A surface that mixes charged and nonpolar side chains sets a binder a double problem: polar groups that lose their water need new partners, while the hydrocarbon between them needs close cover. The site on ribonuclease VapC from Actinomycetota is such a surface, mostly helical, with arginines and aspartates among leucines, alanines and a methionine. The binder is an antibody Fv, numbered sequentially along each chain. All structures and binding outcomes here come from computation, and none has been measured.

The target sequence is: MLVADTSAWVEYLRRTESPAHHALRAAVARDEVVLPEPVKAELLVGARSSAEFRDLQRMLDGLPVALVHPRDDFDAAVDVYRRCRAVGITPRGLVDCLLAAMVLRSDHSLLHSDRDLTSIASVMGIPVAAGSLAG

The starting design is: VH: EVQLVESGGGLVQPGGSLRLSCAASGFTFSDYRIHWVRQAPGKGLEWVARIYPEEGYTRYADSVKGRFTISADTSKNTAYLQMNSLRAEDTAVYYCARSEFTEFVPGNYFDYWGQGTLVTVSS VL: DIQMTQSPSSLSASVGDRVTITCRASQDLSGSSQNQLAWYQQKPGKAPKLLIYWASSLQSGVPSRFSGSGSGTDFTLTISSLQPEDFATYYCQQVRSPPWTFGQGTKVEIK

At the outset, the heavy chain meets the target around Arg15 and from Arg25 to Asp31, while light-chain CDR-L1 lies against Asp61. Each step is made on, and compared with, the best design so far.

The first step, light-chain R96L in CDR-L3, is predicted to weaken binding. The arginine only grazes target Gly62, Pro64 and Val65, yet with leucine the complex cannot be placed reliably. Such light contact explains little, though the charge may matter near target Asp61.

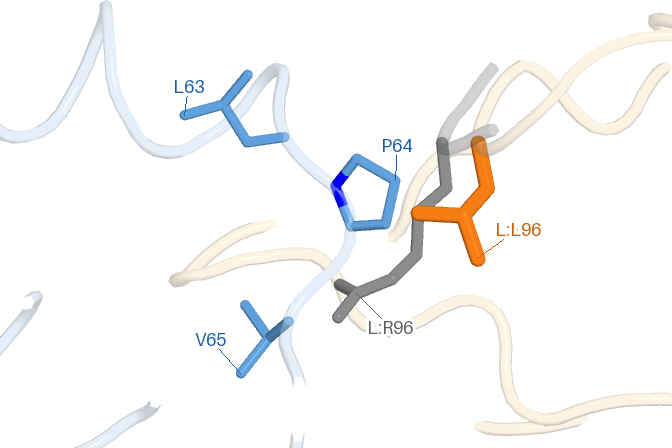
Light-chain R96L near target Leu63, Pro64 and Val65, with the old side chain gray, the new one orange and target residues blue. Here and below, any dashes link polar atoms that lie close in one sampled model; only those that persist from model to model count as bonds in the text.

Light-chain R96F is also predicted to weaken binding. The arginine's glancing contacts again give way to an uncertain binding mode. As neither an aliphatic nor an aromatic replacement serves, the position probably calls for the polar guanidinium group more than for bulk.

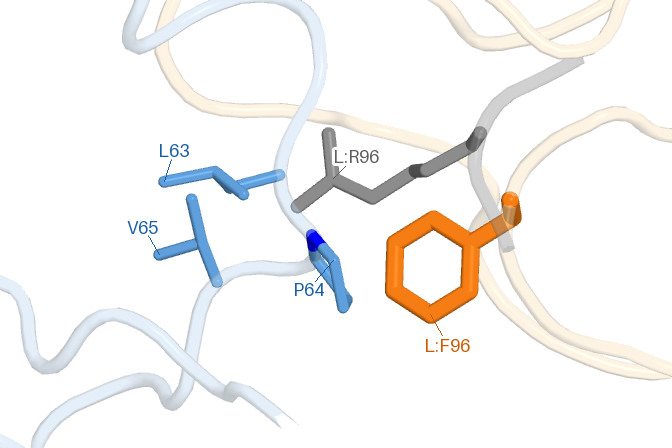
Light-chain R96F beside target Leu63, Pro64 and Val65.

Together, light-chain Q34L in CDR-L1 and P98F in CDR-L3 are predicted to weaken binding. The glutamine rests on target Arg58 and Asp61, hydrogen-bonding to the latter through its backbone, and the proline lies against target Asp31. The variant has no dependable structure, and either change could be responsible.

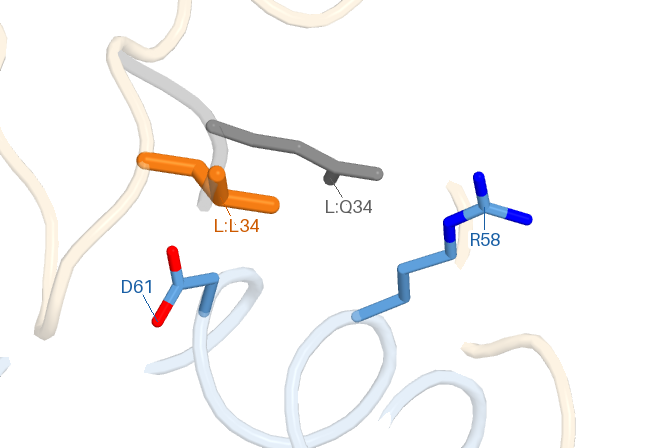
Light-chain Q34L with target Arg58 and Asp61.

Heavy-chain R50K, in CDR-H2, is predicted to weaken binding. Lysine keeps the salt bridge to target Asp31, while the hydrogen bond to the target backbone moves from Arg30 to Ala29. Other contacts appear, including a salt bridge from heavy-chain Arg59 to Asp31, so the loss has no obvious cause. Arginine's broad, flat head may suit this spot better than a compact ammonium group.

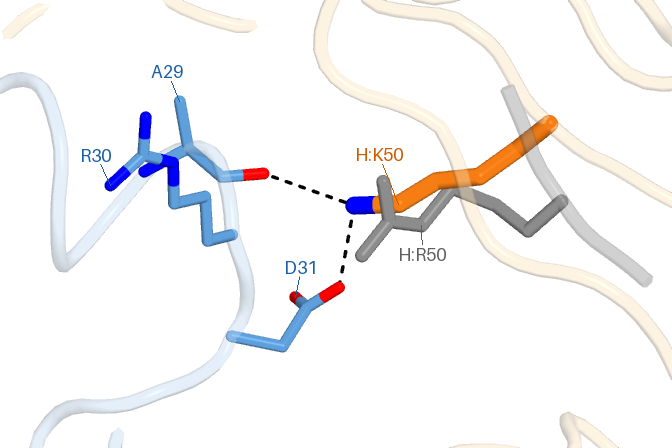
Heavy-chain R50K with target Ala29, Arg30 and Asp31.

Light-chain S32R in CDR-L1 is predicted to weaken binding sharply. Serine hydrogen-bonds to target Lys40 and, through its backbone, to Asp61; with arginine, no clear arrangement emerges. A long cation may be both crowded here and repelled by the lysine.

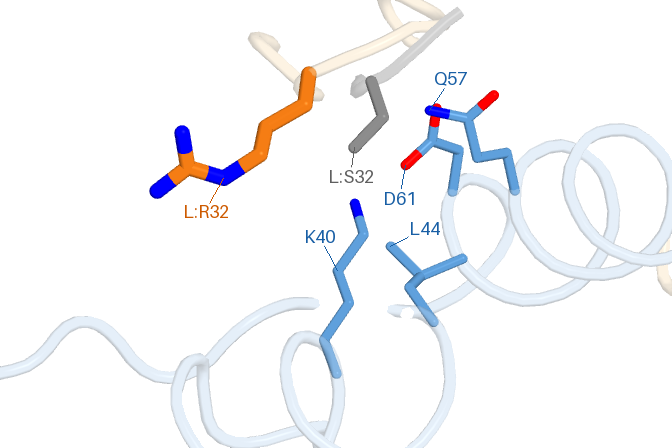
Light-chain S32R among target Lys40, Leu44, Gln57 and Asp61.

Next door, light-chain G31E is likewise predicted to weaken binding greatly. Glycine just brushes target Asp61, and the glutamate variant's placement is unresolved. A carboxylate could repel that aspartate, or the loop may need glycine's conformational freedom.

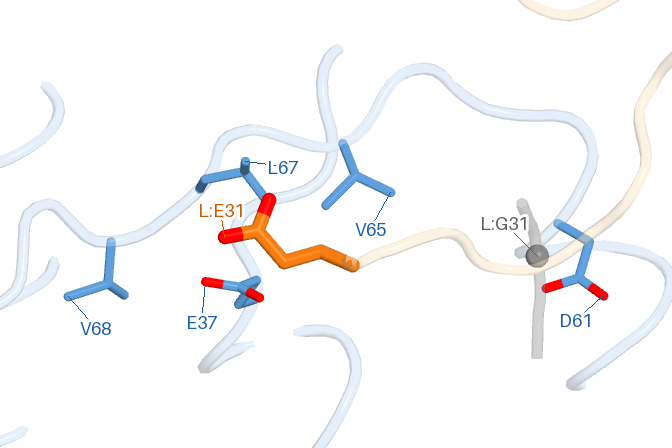
Light-chain G31E, laid onto the earlier design's pose, near target Glu37, Asp61 and Val65.

Heavy-chain Y57L in CDR-H2, combined with heavy-chain E103Y in CDR-H3, is predicted to weaken binding substantially. The original tyrosine covers target Ala26, Ala29 and Arg30, while the glutamate forms a salt bridge with Arg15 and a backbone hydrogen bond with Tyr12. The new contacts cannot be read reliably. A ring and a charge pair are removed at once, so their costs cannot be separated.

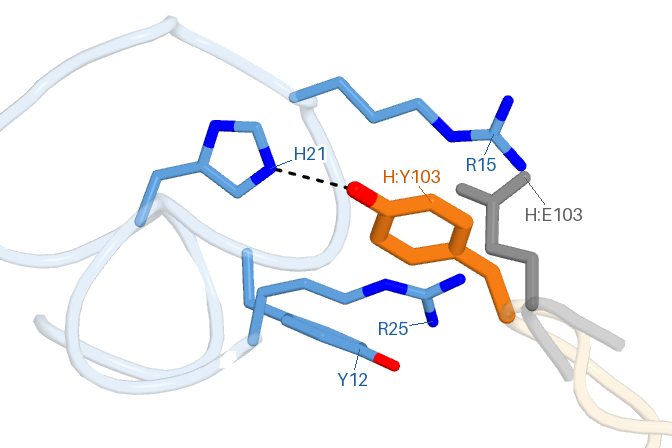
Heavy-chain E103Y with target Tyr12, Arg15, His21 and Arg25.

Light-chain Q34Y is predicted to strengthen binding, and this variant becomes the best design so far. Tyrosine preserves the packing on target Arg58 and Asp61 and the backbone hydrogen bond, and extends to Gln57. Its ring plausibly offers a broader face to the hydrocarbon stems of these polar helix residues. Nearby, light-chain Ser33 trades its side-chain hydrogen bond from Asp61 to Gln57, light-chain Gln36 settles against target Gly62, and heavy-chain Phe104 reaches target Asp55.

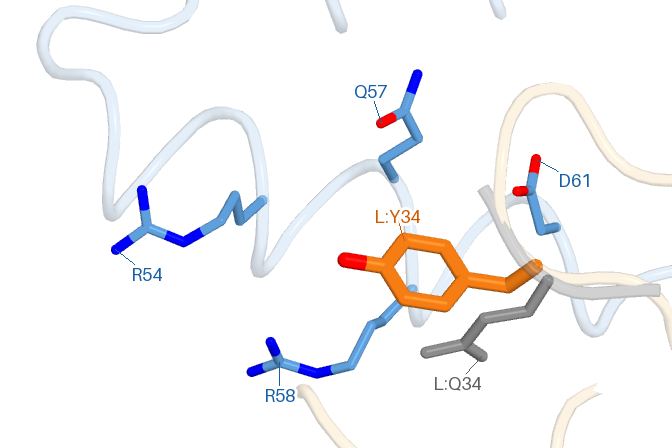
Light-chain Q34Y against target Arg54, Gln57, Arg58 and Asp61.

From this new baseline, light-chain Y34L is predicted to weaken binding markedly. Leucine holds on to target Arg58 and Asp61 but no longer reaches Gln57. Light-chain Ser33 switches back to Asp61, and heavy-chain Phe104 loses target Leu13 and Asp55. Hydrophobicity alone therefore seems insufficient, with the ring's shape and reach the likelier assets.

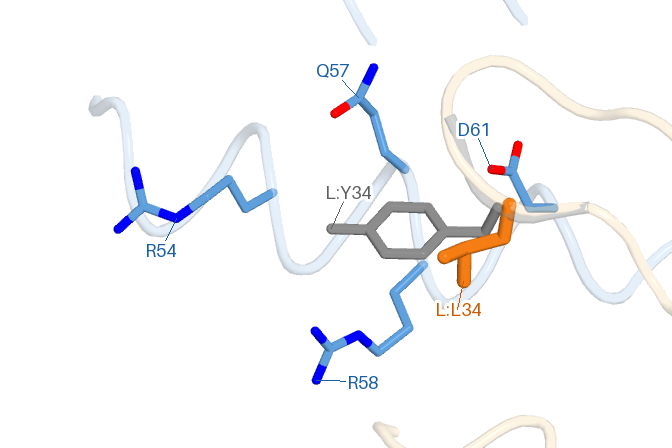
Light-chain Y34L against target Arg54, Gln57, Arg58 and Asp61.

For light-chain S32Q, the prediction is much weaker binding. The serine now touches target Gln57 as well as bonding to Lys40 and Asp61, whereas glutamine leaves the docking in doubt. Since glutamine is neutral, size is a better common explanation than charge for its result and arginine's.

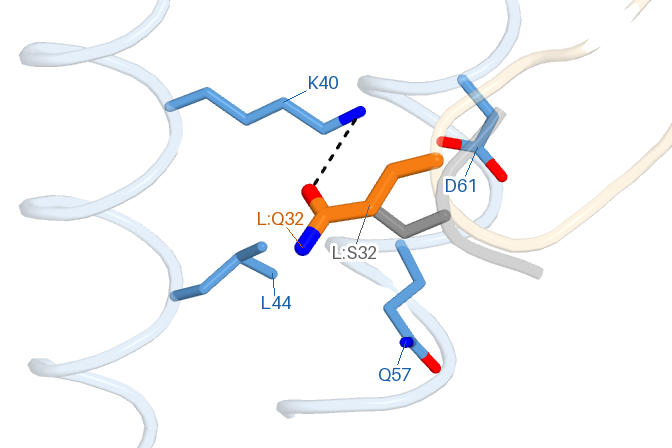
Light-chain S32Q among target Lys40, Leu44, Gln57 and Asp61.

Pairing heavy-chain Y52R in CDR-H2 with light-chain R96E is predicted to weaken binding severely. The tyrosine leans on target Ala29, and in the current complex the arginine hydrogen-bonds to the target backbone at Asp61 and Leu63. No trustworthy structure results. Each change could bring like charges together, but this step cannot apportion the loss.

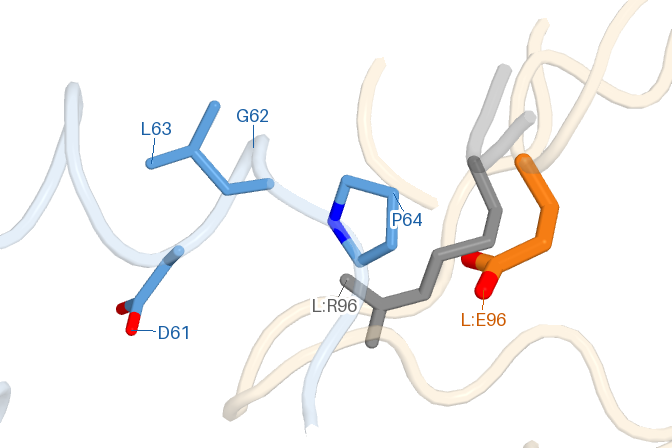
Light-chain R96E near target Asp61, Gly62, Leu63 and Pro64.

Light-chain Y34A is predicted to weaken binding by a wide margin. A methyl group cannot span target Gln57, Arg58 and Asp61 as the ring does, and the variant finds no well-defined position. With the glutamine and leucine results, this suggests that the helix rewards broad coverage.

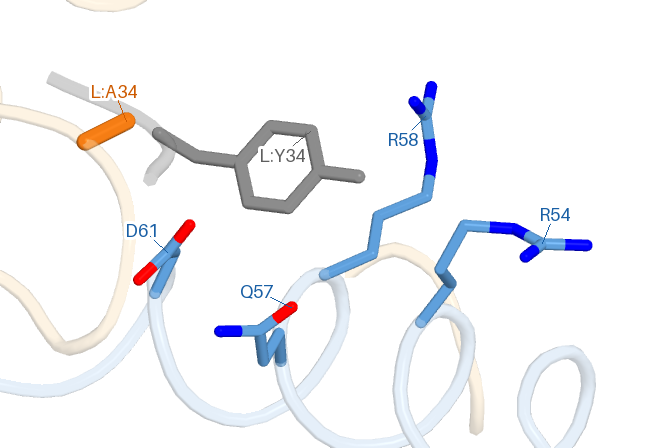
Light-chain Y34A against target Arg54, Gln57, Arg58 and Asp61.

Heavy-chain Y57D with light-chain S33H in CDR-L1 is predicted to weaken binding considerably. The tyrosine lies across target Ala26, Ala29 and Arg30, and the serine bonds to Gln57 and Asp61; what replaces these contacts is unclear. Aspartate would be poor cover for alanines, and histidine may crowd the loop, but neither change is tested alone.

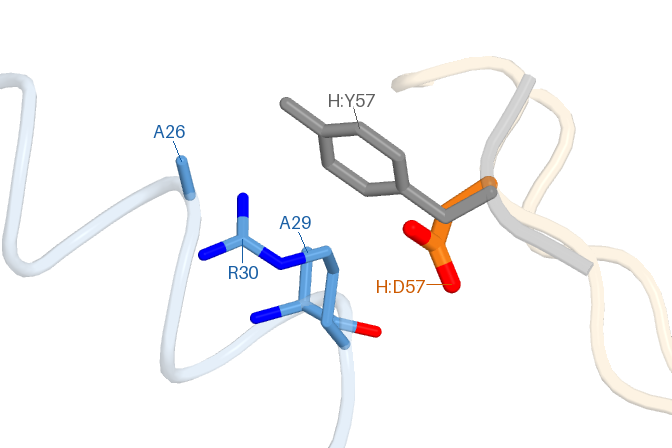
Heavy-chain Y57D over target Ala26, Ala29 and Arg30.

In CDR-H3, heavy-chain P106G is predicted to weaken binding greatly. Proline sits against target Met59, and with glycine the modelled complex is unreliable. The change probably costs both a nonpolar contact and the stiffness that holds the loop in place.

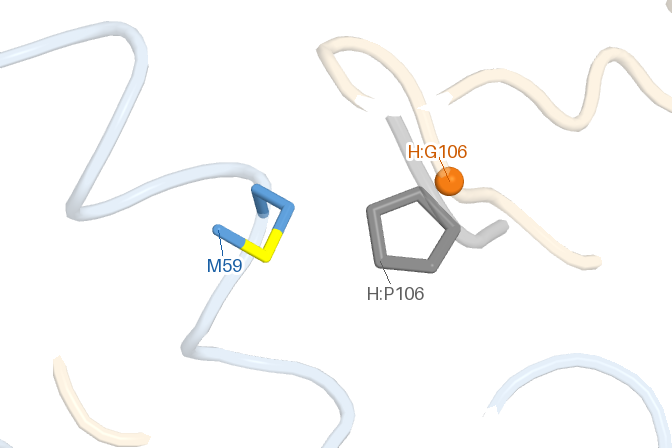
Heavy-chain P106G beside target Met59.

Made alone, light-chain R96E is predicted to weaken binding sharply, again without a credible docking. Glutamate cannot donate the hydrogen bonds that arginine makes to the target backbone at Asp61 and Leu63, and neither could leucine or phenylalanine. This change suffices for a large loss, which leaves the effect of heavy-chain Y52R unknown.

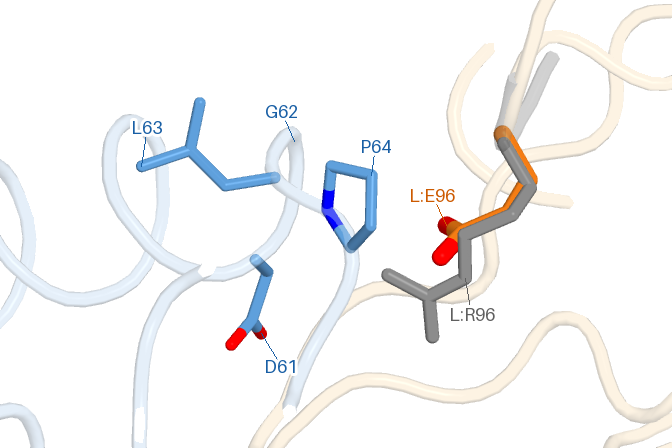
Light-chain R96E near target Asp61, Gly62, Leu63 and Pro64.

Light-chain S33V in CDR-L1 and V95I in CDR-L3 are jointly predicted to strengthen binding, and both are carried forward. Valine at light-chain position 33 gives up serine's contacts with target Gln57 but keeps the backbone hydrogen bond to Asp61. Position 95 has no persistent target contact before or after. Heavy-chain Arg50 gains a hydrogen bond to the backbone of target Arg30, while heavy-chain Phe104 gains contacts with Arg58 and Met59. The benefit may be indirect, through loop positioning, and cannot be assigned to either change.

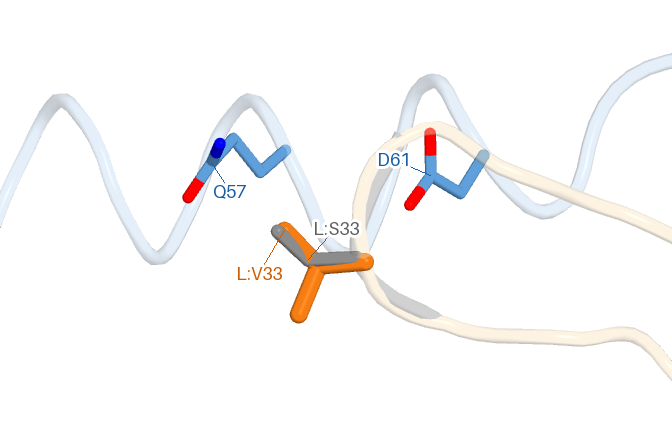
Light-chain S33V with target Gln57 and Asp61.

Heavy-chain R33F, in CDR-H1, is predicted to strengthen binding and is retained. Arginine's salt bridge to target Asp31 and hydrogen bond to the Ala29 backbone are replaced by a ring packed on Ala29. Heavy-chain Arg50 shifts its hydrogen bond to that backbone, and heavy-chain Tyr52 leaves Ala29 and bonds to target Arg25. With heavy-chain Arg50 and Arg59 still serving Asp31, another cation may be worth less than nonpolar cover for the alanine.

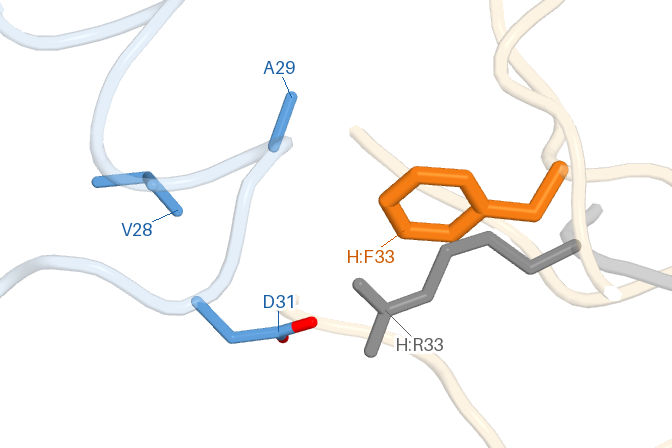
Heavy-chain R33F with target Val28, Ala29 and Asp31.

The best design overall thus carries heavy-chain R33F and light-chain S33V, Q34Y and V95I. Its interface is modelled with confidence, and it is predicted to bind much more strongly than the start.

Its sequence is: VH: EVQLVESGGGLVQPGGSLRLSCAASGFTFSDYFIHWVRQAPGKGLEWVARIYPEEGYTRYADSVKGRFTISADTSKNTAYLQMNSLRAEDTAVYYCARSEFTEFVPGNYFDYWGQGTLVTVSS VL: DIQMTQSPSSLSASVGDRVTITCRASQDLSGSVYNQLAWYQQKPGKAPKLLIYWASSLQSGVPSRFSGSGSGTDFTLTISSLQPEDFATYYCQQIRSPPWTFGQGTKVEIK

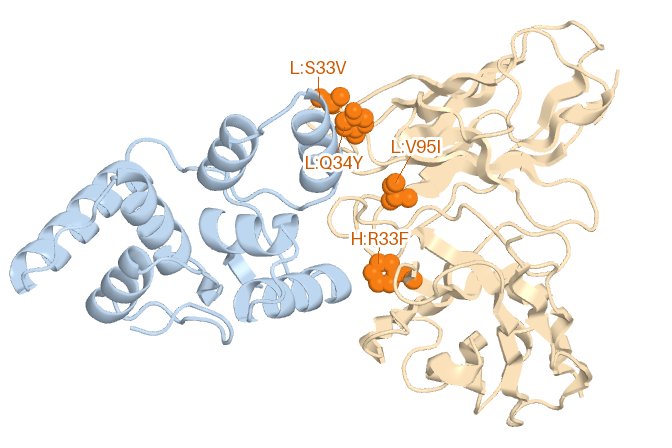
The final complex, with the target pale blue, the binder pale orange and side chains that differ from the start as orange spheres.

On this target, the predictions favor aromatic cover on the helices, with charges placed selectively at their edges. Light-chain position 34 does best with tyrosine across target Gln57, Arg58 and Asp61, and heavy-chain position 33 prefers phenylalanine to arginine over Ala29. Target Asp31 is served better by arginine than lysine at heavy-chain position 50, with heavy-chain Arg59 alongside. Around target Asp61, the predictions favor a compact CDR-L1 that bonds through its backbone, with light-chain Gly31 and Ser32 kept and valine accepted at 33, plus light-chain Arg96 as a donor to the target backbone. Heavy-chain Pro106 is worth keeping against target Met59. Heavy-chain Tyr57 over the alanines and Glu103 paired with target Arg15 also carry the modelled interface, although they are changed only in combinations.

The changes to avoid, by the same predictions, are acidic residues at light-chain 31 or 96, nonpolar replacements at light-chain 96, long side chains at light-chain 32, smaller aliphatic ones at light-chain 34, and glycine in place of the CDR-H3 proline.